Side-chain swaps in a nanobody against a plasmid stabilization protein

The target was a plasmid stabilization protein from Campylobacterales. Its site combined a helical face, neighbouring strands and loops, with aromatic side chains lying beside acidic ones.

Target sequence: MKIVYEEHFVKSLKNILSYIALDKKSAAKTFKSKLITHIGQIPNNPKMYKKSFYSNDETYRDMAFQGYTVTYKIEQTEIKILEIFKWQDK

Starting nanobody (VHH) sequence: QLQLVESGGGLVQAGGSLRLSCTASGSYDNAGWFRQGPGKEREFVAVIISYTGLLYYVDSVKGRFTISRDNAKNTLYLQMNSLKSEDTAVYYCAAASSPAKGFDYWGKGTRVTVSS

The predicted pose of the binder on its target:
């Protein structure tokens, strides 16, 4: 399975990295590196993270990472990384 | 800048229903409902994700509460059915200004009291 990053995810990640970099640039680089490593593990076990949706679509999954949520969709030949956002204020 | 105003709280008997509304003064991204019961920390109740349309609920309200959004009226709703005494809380509308900051805009809250 291949990982495909959607444009919305890329834009959201840039926003998040800019926000982290306001505090410390090295923290933003570390965040990105660790995040990409964790996302890279998804094809090995695509269903390892929680279902994203209250309804019946089990193909949407959420990966929690450092207070952020990454939503991805499991498809036949690829895993689409849809978005990233802060779940909780803090 | 963004203002959130809740309404629809009140006193209701256990097993009853209420519908909360939250009107926003402008546009926002993800939004949701949080609550704080007596002597408890504030907890997430329901969240709607703007991009995917995915809905999230705390386990204790699944099947009983429904979050929805009317973009034409700029209004967020929480339909609360089969209310229980443990649902007694001040309910807050919250919205996110960006993916980086989480829920950074909050209403003043509306009180819901569920009597047995």
């Amino acid at each position: 399975m291949k990982i495909v990053y959607e444009e919305h995810f890329v834009k959201s990640l840039k926003n998040i990295l800019s926000y982290i970099a306001l505090d410390k640039k090295s923290a933003a680089k570390t965040f990105k590196s660790k995040l990409i490593t964790h996302i890279g593990q998804i094809p090995n076990n695509p269903k390892m993270y929680k279902k994203s949706f209250y309804s019946n679509d089990e193909t949407y999954r959420d990966m929690a990472f450092q207070g952020y949520t990454v939503t991805y969709k499991i498809e036949q030949t690829e895993i689409k990384i849809l978005e990233i956002f802060k779940w909780q204020d803090k | 800048q963004l203002q959130l105003v809740e309404s629809g709280g009140g006193l209701v008997q256990a097993g009853g229903s209420l519908r909360l509304s939250c009107t926003a003064s402008g546009s926002y991204d993800n939004a949701g409902w949080f609550r704080q019961g007596p002597g408890k920390e504030r907890e997430f109740v329901a969240v709607i994700i703007s991009y995917t349309g995915l809905l999230y609920y705390v386990d204790s309200v699944k099947g009983r509460f429904t979050i929805s959004r009317d973009n034409a009226k700029n209004t967020l709703y929480l339909q609360m059915n089969s209310l229980k005494s443990e649902d007694t809380a001040v309910y807050y509308c919250a919205a996110a200004s960006s993916p980086a900051k989480g829920f950074d805009y909050w209403g003043k809250g509306t009180r819901v009291t569920v009597s047995s």

All structures, and all gains or losses in binding, were computed rather than measured. Numbering is sequential along each chain, not an antibody scheme.

Initially, binder residues 99 to 101 lay against the target helix, while binder Ile49, Tyr51 and Tyr56 contacted the strands. Each candidate was made from the parent sequence, meaning the best design at that point.

1. With p.Ser97Thr, predicted affinity rose, and the candidate became the parent sequence. Neither side chain held a steady target contact, but hydrogen bonds appeared from binder Thr52 to target Glu83 and from binder Ser98 to target Asn15. The branched threonine may have acted indirectly, by shaping the loop that followed it.

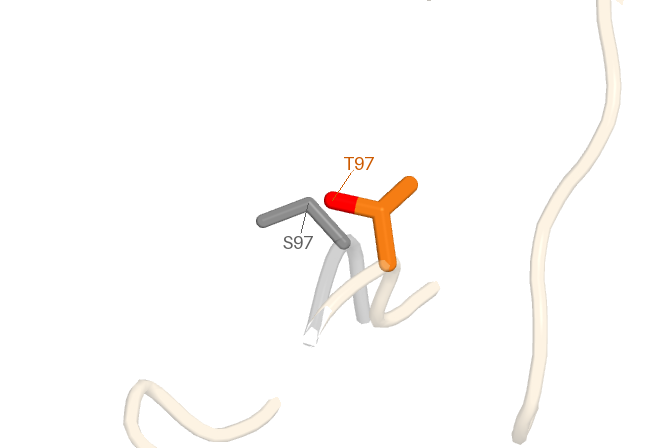
The p.Ser97Thr swap, old side chain gray and new orange, with no target residue (blue in close-ups) near enough to be drawn. The close-ups each come from a single predicted structure, whose polar contacts are dashed; the text follows the consensus of the predictions, so the two can differ.

2. The swap p.Leu54Thr made predicted affinity fall sharply. Leucine had rested against target Phe53 and Tyr60, whereas threonine only grazed target Ser52 and Tyr54. The shorter, more polar side chain probably could not cover this aromatic patch.

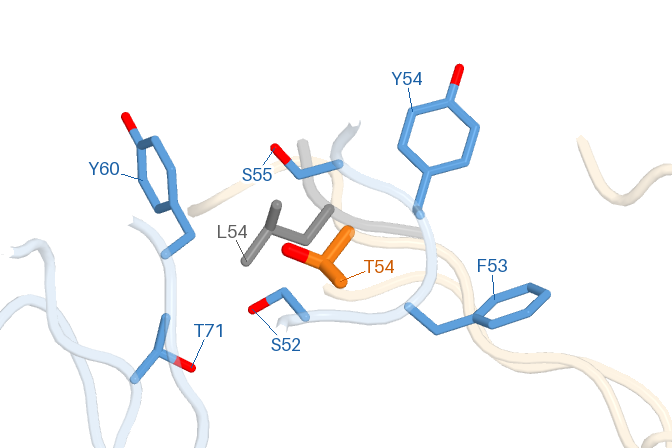
The p.Leu54Thr swap with target Ser52, Phe53, Tyr54 and Tyr60.

3. For p.Asn30Arg/p.Ile49Met, predicted affinity increased greatly, and both swaps entered the parent sequence. Asparagine had hardly reached target Phe85; arginine packed against it and hydrogen-bonded to the target Lys86 backbone. Methionine kept isoleucine's contact with target Phe85 and added Glu83. Elsewhere, binder Phe34, Glu41 and Phe44 engaged the target's terminal Asp89 and Lys90 through packing, a salt bridge and a backbone hydrogen bond. Longer reach plausibly helped, but neither swap was made alone.

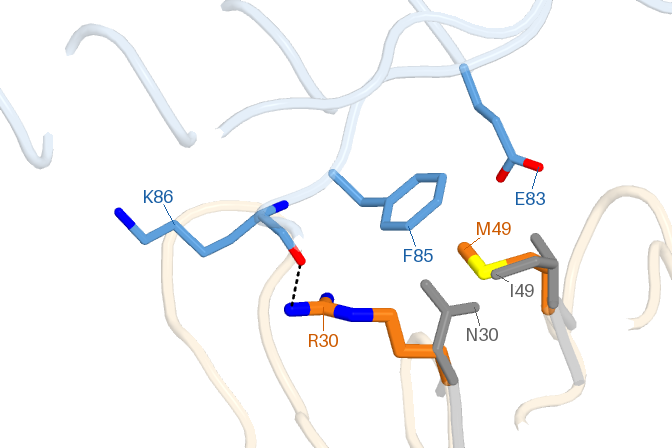
The p.Asn30Arg/p.Ile49Met swaps with target Glu83, Phe85 and Lys86.

4. The swap p.Met49Leu was predicted to be damaging. Leucine still touched target Glu83 and Phe85, but binder Asp29 now lay near the like-charged target Glu83, and contacts with target Asp89 and Lys90 were lost. The branched side chain may have altered how the binder sat.

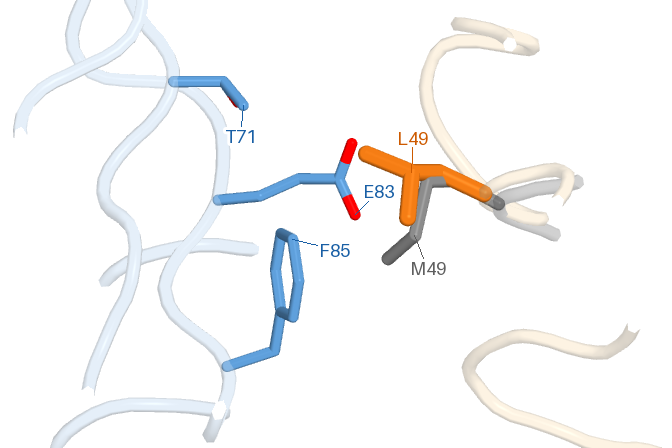
The p.Met49Leu swap with target Thr71, Glu83 and Phe85.

5. With p.Thr52Phe/p.Ala100Met, predicted affinity decreased. Phenylalanine spread onto target Glu6 and His8 but gave up threonine's hydrogen bond to target Glu83. Methionine reached target Asn15 but lost the backbone hydrogen bond to target Tyr68. Extra packing apparently did not repay the lost bonds, although the swaps' effects could not be separated.

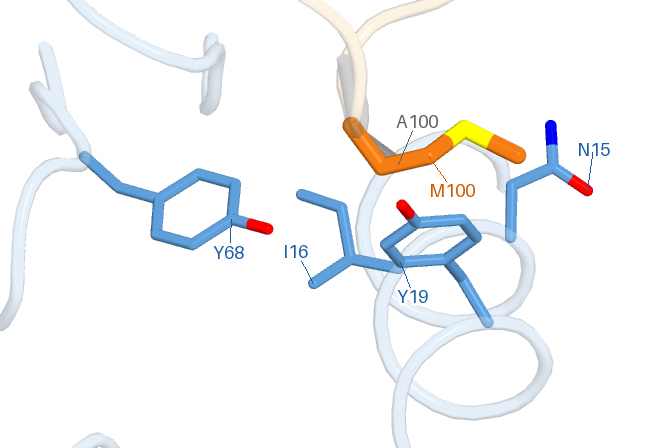
The p.Ala100Met swap with target Asn15, Ile16, Tyr19 and Tyr68.

6. After p.Arg30Lys, predicted affinity fell steeply. Lysine preserved the charge, the packing against target Phe85 and the bond to the target Lys86 backbone. However, binder Phe34, Glu41 and Phe44 lost contacts with the target's terminal residues, suggesting that positive charge alone could not maintain that arrangement.

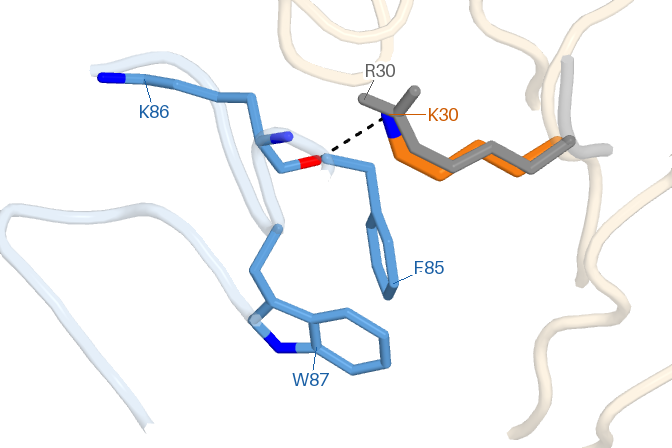
The p.Arg30Lys swap with target Phe85, Lys86 and Trp87.

7. The swap p.Arg30Tyr was predicted to be severely damaging. Tyrosine also reproduced arginine's contacts with target Phe85 and Lys86, and the same terminal contacts disappeared. The local contacts did not explain the preference for arginine.

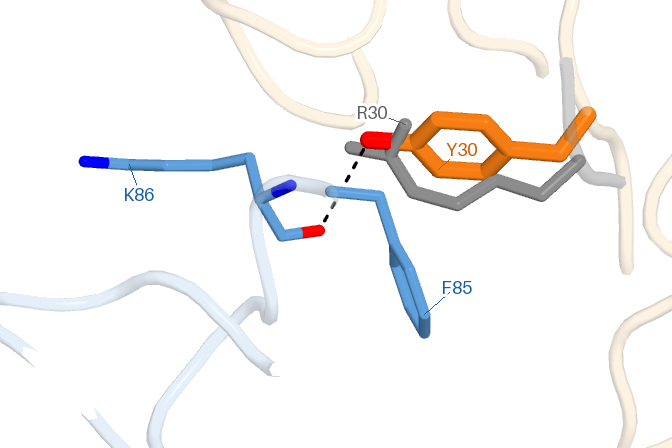
The p.Arg30Tyr swap with target Phe85 and Lys86.

8. The p.Ala100Pro candidate was inferior by the score. Proline kept alanine's packing against target Ile16 and Tyr19 and added Asn15, but the backbone hydrogen bond to target Tyr68 was lost. Its ring may have constrained the loop unfavorably.

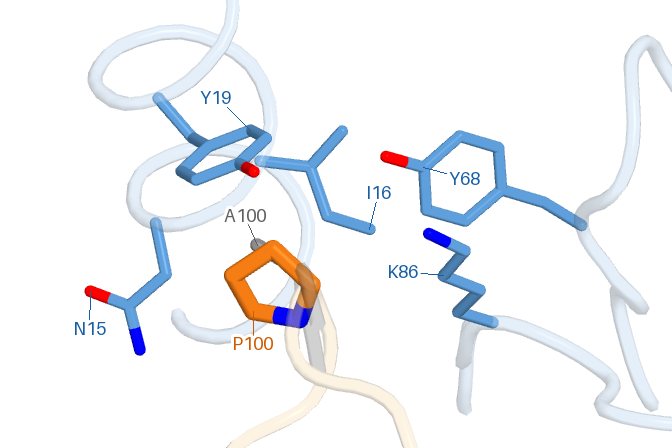
The p.Ala100Pro swap with target Asn15, Ile16, Tyr19 and Tyr68.

9. With p.Met49Arg, predicted affinity fell. Arginine retained methionine's packing against target Glu83 and Phe85 and added a salt bridge to that glutamate. The contacts did not account for the decline; the cost of partly burying a charge was one possibility.

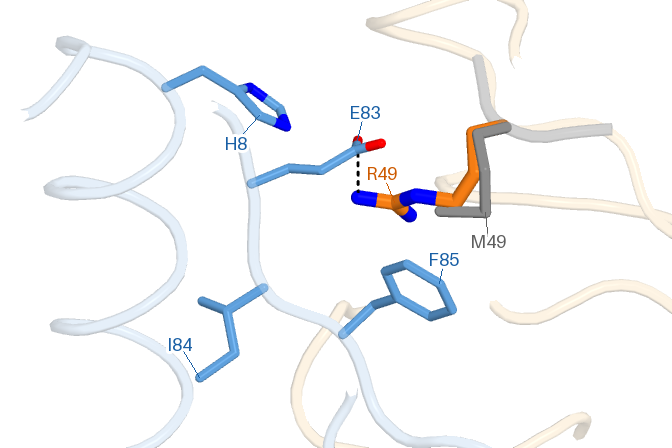
The p.Met49Arg swap with target His8, Glu83, Ile84 and Phe85.

10. The pair p.Asp29Asn/p.Met49Leu was predicted to be tolerated, roughly matching the parent sequence without replacing it. Binder residue 29 still only brushed target His8 and Phe85, and leucine kept methionine's partners. Since leucine alone had lowered predicted affinity, asparagine seemed to compensate, perhaps by removing the repulsion from target Glu83 suggested by candidate 4.

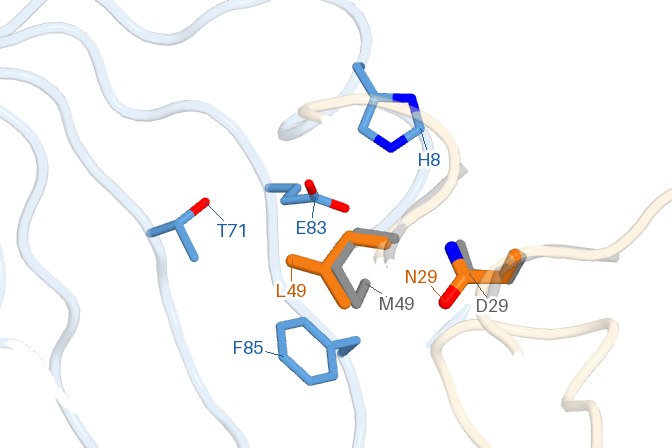
The p.Asp29Asn/p.Met49Leu swaps with target His8, Thr71, Glu83 and Phe85.

11. For p.Arg30Asp/p.Phe103Tyr, predicted affinity decreased. Aspartate lost arginine's contacts with target Phe85 and Lys86 and placed a negative charge near target Glu83. Tyrosine only skimmed target Trp87 and Gln88, whereas phenylalanine had packed against the latter and bonded to it through the backbone. Either swap could have contributed.

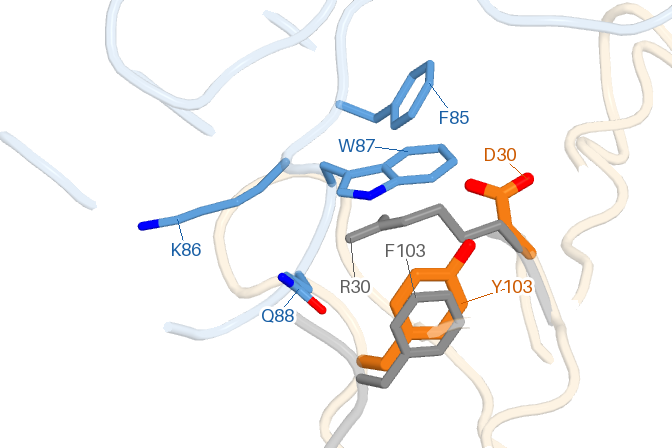
The p.Arg30Asp/p.Phe103Tyr swaps with target Phe85, Lys86, Trp87 and Gln88.

12. The p.Asp29Gln candidate was inferior by the score. Both side chains made only marginal contact, but binder Met49 left target Glu83, and contacts with target Asp89 and Lys90 were lost. Removing this negative charge was therefore not beneficial in itself, and the effect was probably indirect.

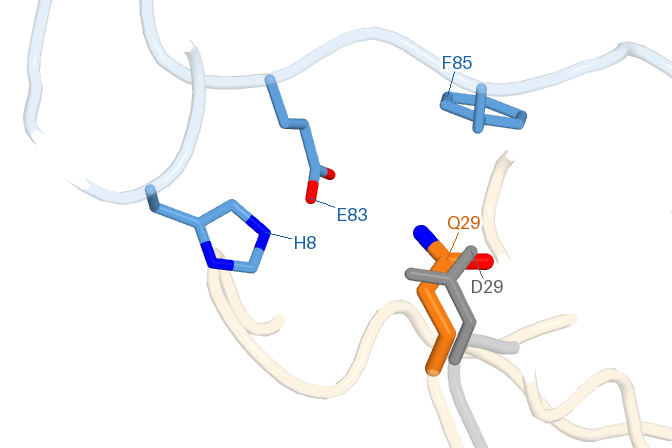
The p.Asp29Gln swap with target His8, Glu83 and Phe85.

13. The swap p.Tyr51Ser produced a large fall in predicted affinity. Serine stayed against target His8 and hydrogen-bonded to it, but tyrosine's bond to target Glu6 vanished, along with some terminal contacts. Serine was probably too short to span both target residues.

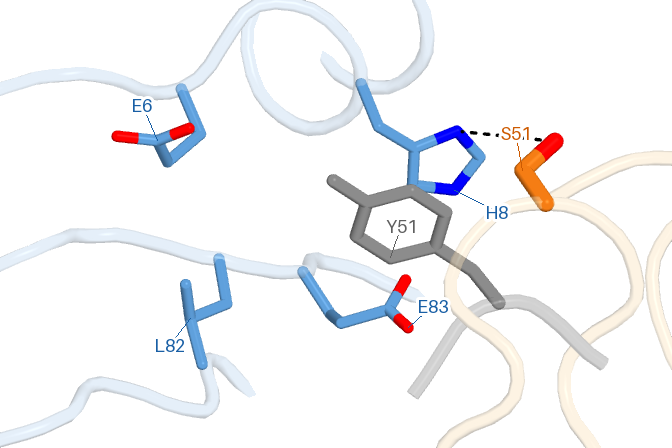
The p.Tyr51Ser swap with target Glu6, His8, Leu82 and Glu83.

14. Together, p.Leu55Ile/p.Pro99Ile were predicted to be highly damaging. The complex could not be modelled with confidence, so no new contacts could be assigned. In the parent sequence, binder Leu55 was peripheral, whereas binder Pro99 nestled against target Ser12, Asn15 and Phe85 and shared a backbone hydrogen bond with target Lys86. Losing proline was the likelier cause, though this was not isolated.

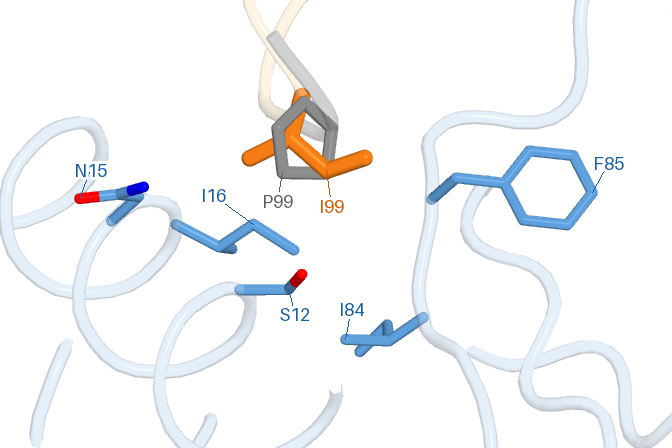
The p.Pro99Ile swap with target Ser12, Asn15, Ile16 and Phe85.

15. With p.Met49Arg/p.Ala100Pro, predicted affinity decreased greatly. Arginine formed a salt bridge with target Glu83 and a hydrogen bond to target Thr71, while proline touched target Tyr68 without alanine's backbone bond to it. Each swap had been unfavorable alone, and their costs appeared to accumulate.

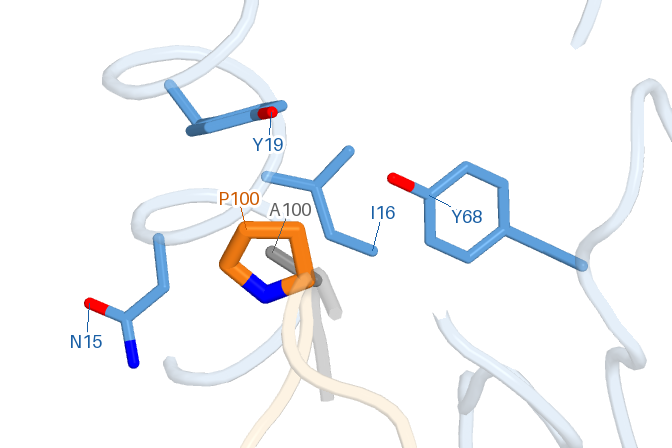
The p.Ala100Pro swap with target Asn15, Ile16, Tyr19 and Tyr68.

16. The p.Met49Ser/p.Pro99Thr candidate was far inferior by the score. Serine hydrogen-bonded to target Glu83 but lost methionine's packing there and against target Phe85. Threonine kept most of proline's contacts and hydrogen-bonded to target Asn15. Reduced nonpolar contact, a more flexible loop, or both may have outweighed the new bonds.

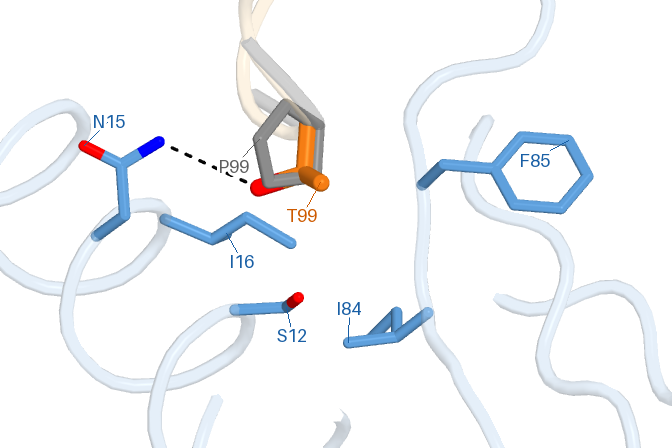
The p.Pro99Thr swap with target Ser12, Asn15, Ile16 and Phe85.

17. After p.Arg30Tyr/p.Pro99Thr, predicted affinity fell sharply. Tyrosine again kept arginine's local contacts while terminal ones were lost. Threonine engaged only target Ser12, without proline's hold on target Asn15, Phe85 and Lys86. Because the tyrosine swap alone had caused a large fall, threonine's share was uncertain.

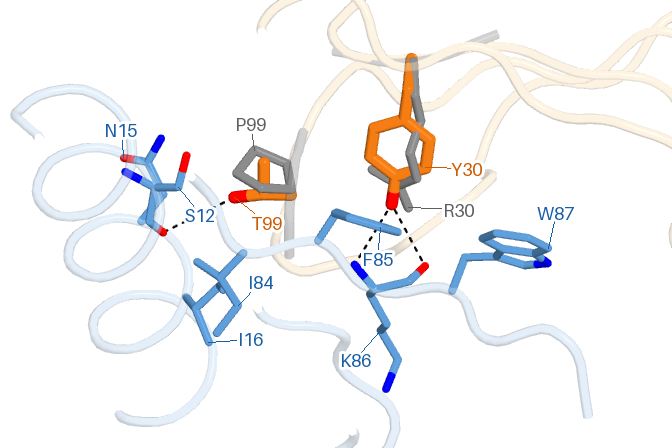
The p.Arg30Tyr/p.Pro99Thr swaps with target Ser12, Asn15, Phe85 and Lys86.

18. The swap p.Tyr51Gln was predicted to be damaging. Glutamine remained against target His8 but did not bond to target Glu6, and binder Tyr56 lost its hydrogen bond to target Asp62. A flexible amide seemed a poor substitute for a hydroxyl held out on a rigid ring.

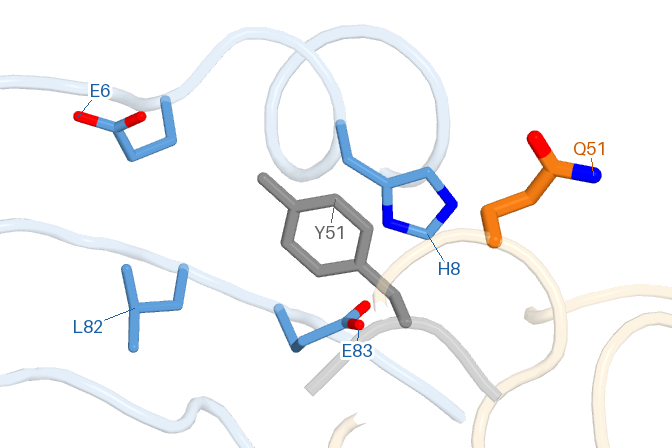
The p.Tyr51Gln swap with target Glu6, His8, Leu82 and Glu83.

19. With p.Tyr51Asn/p.Ala100Glu, predicted affinity decreased. Asparagine kept contact with target His8, and glutamate with target Ile16 and Tyr19, but the hydrogen bonds to target Glu6 and Tyr68 were gone. These losses echoed earlier swaps at both positions, and either may have mattered.

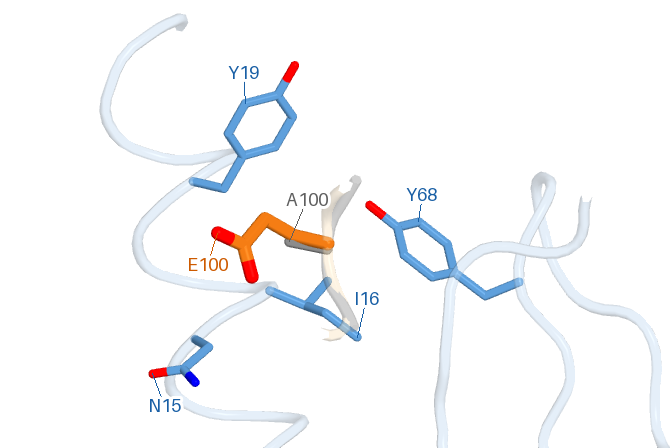
The p.Ala100Glu swap with target Asn15, Ile16, Tyr19 and Tyr68.

The best design overall was candidate 3, carrying p.Asn30Arg/p.Ile49Met/p.Ser97Thr. Its predicted affinity was far above that of the starting nanobody, and its interface was modelled with confidence.

Final sequence: QLQLVESGGGLVQAGGSLRLSCTASGSYDRAGWFRQGPGKEREFVAVIMSYTGLLYYVDSVKGRFTISRDNAKNTLYLQMNSLKSEDTAVYYCAAATSPAKGFDYWGKGTRVTVSS

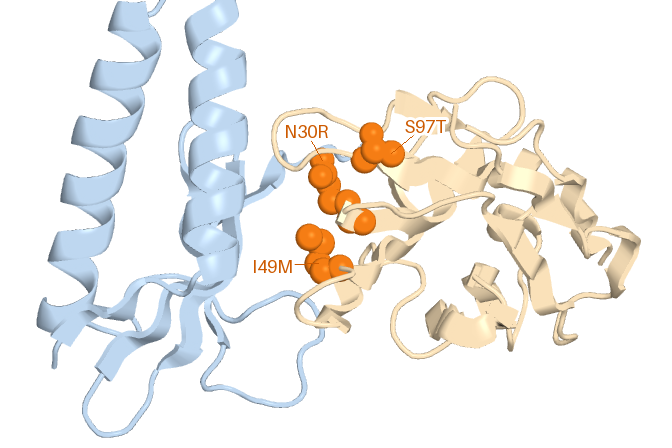
The final complex, target pale blue and binder pale orange, with side chains differing from the start as orange spheres.

At the centre of the site, the predictions favored long binder side chains over target Phe85: arginine at 30, which also reached the target Lys86 backbone, and flexible, uncharged methionine at 49. Around them, they favored binder Tyr51 spanning target Glu6 and His8, and hydrophobic binder Leu54 against target Tyr60. Toward the helix, the preferred binder loop had Thr97 in an apparently supporting role, small Ala100 with its backbone bonded to target Tyr68, and probably rigid Pro99, which was never swapped alone. Binder Thr52 and Tyr56 supplied hydrogen bonds to target Glu83 and Asp62, while binder Phe34, Glu41 and Phe44 held the target's terminal residues through contacts that often disappeared in inferior candidates.

The predictions argued against replacing binder Arg30, even with lysine, shortening binder residues 51 or 54, enlarging residue 100, or putting arginine at 49. Added hydrogen bonds or salt bridges did not by themselves ensure higher predicted affinity.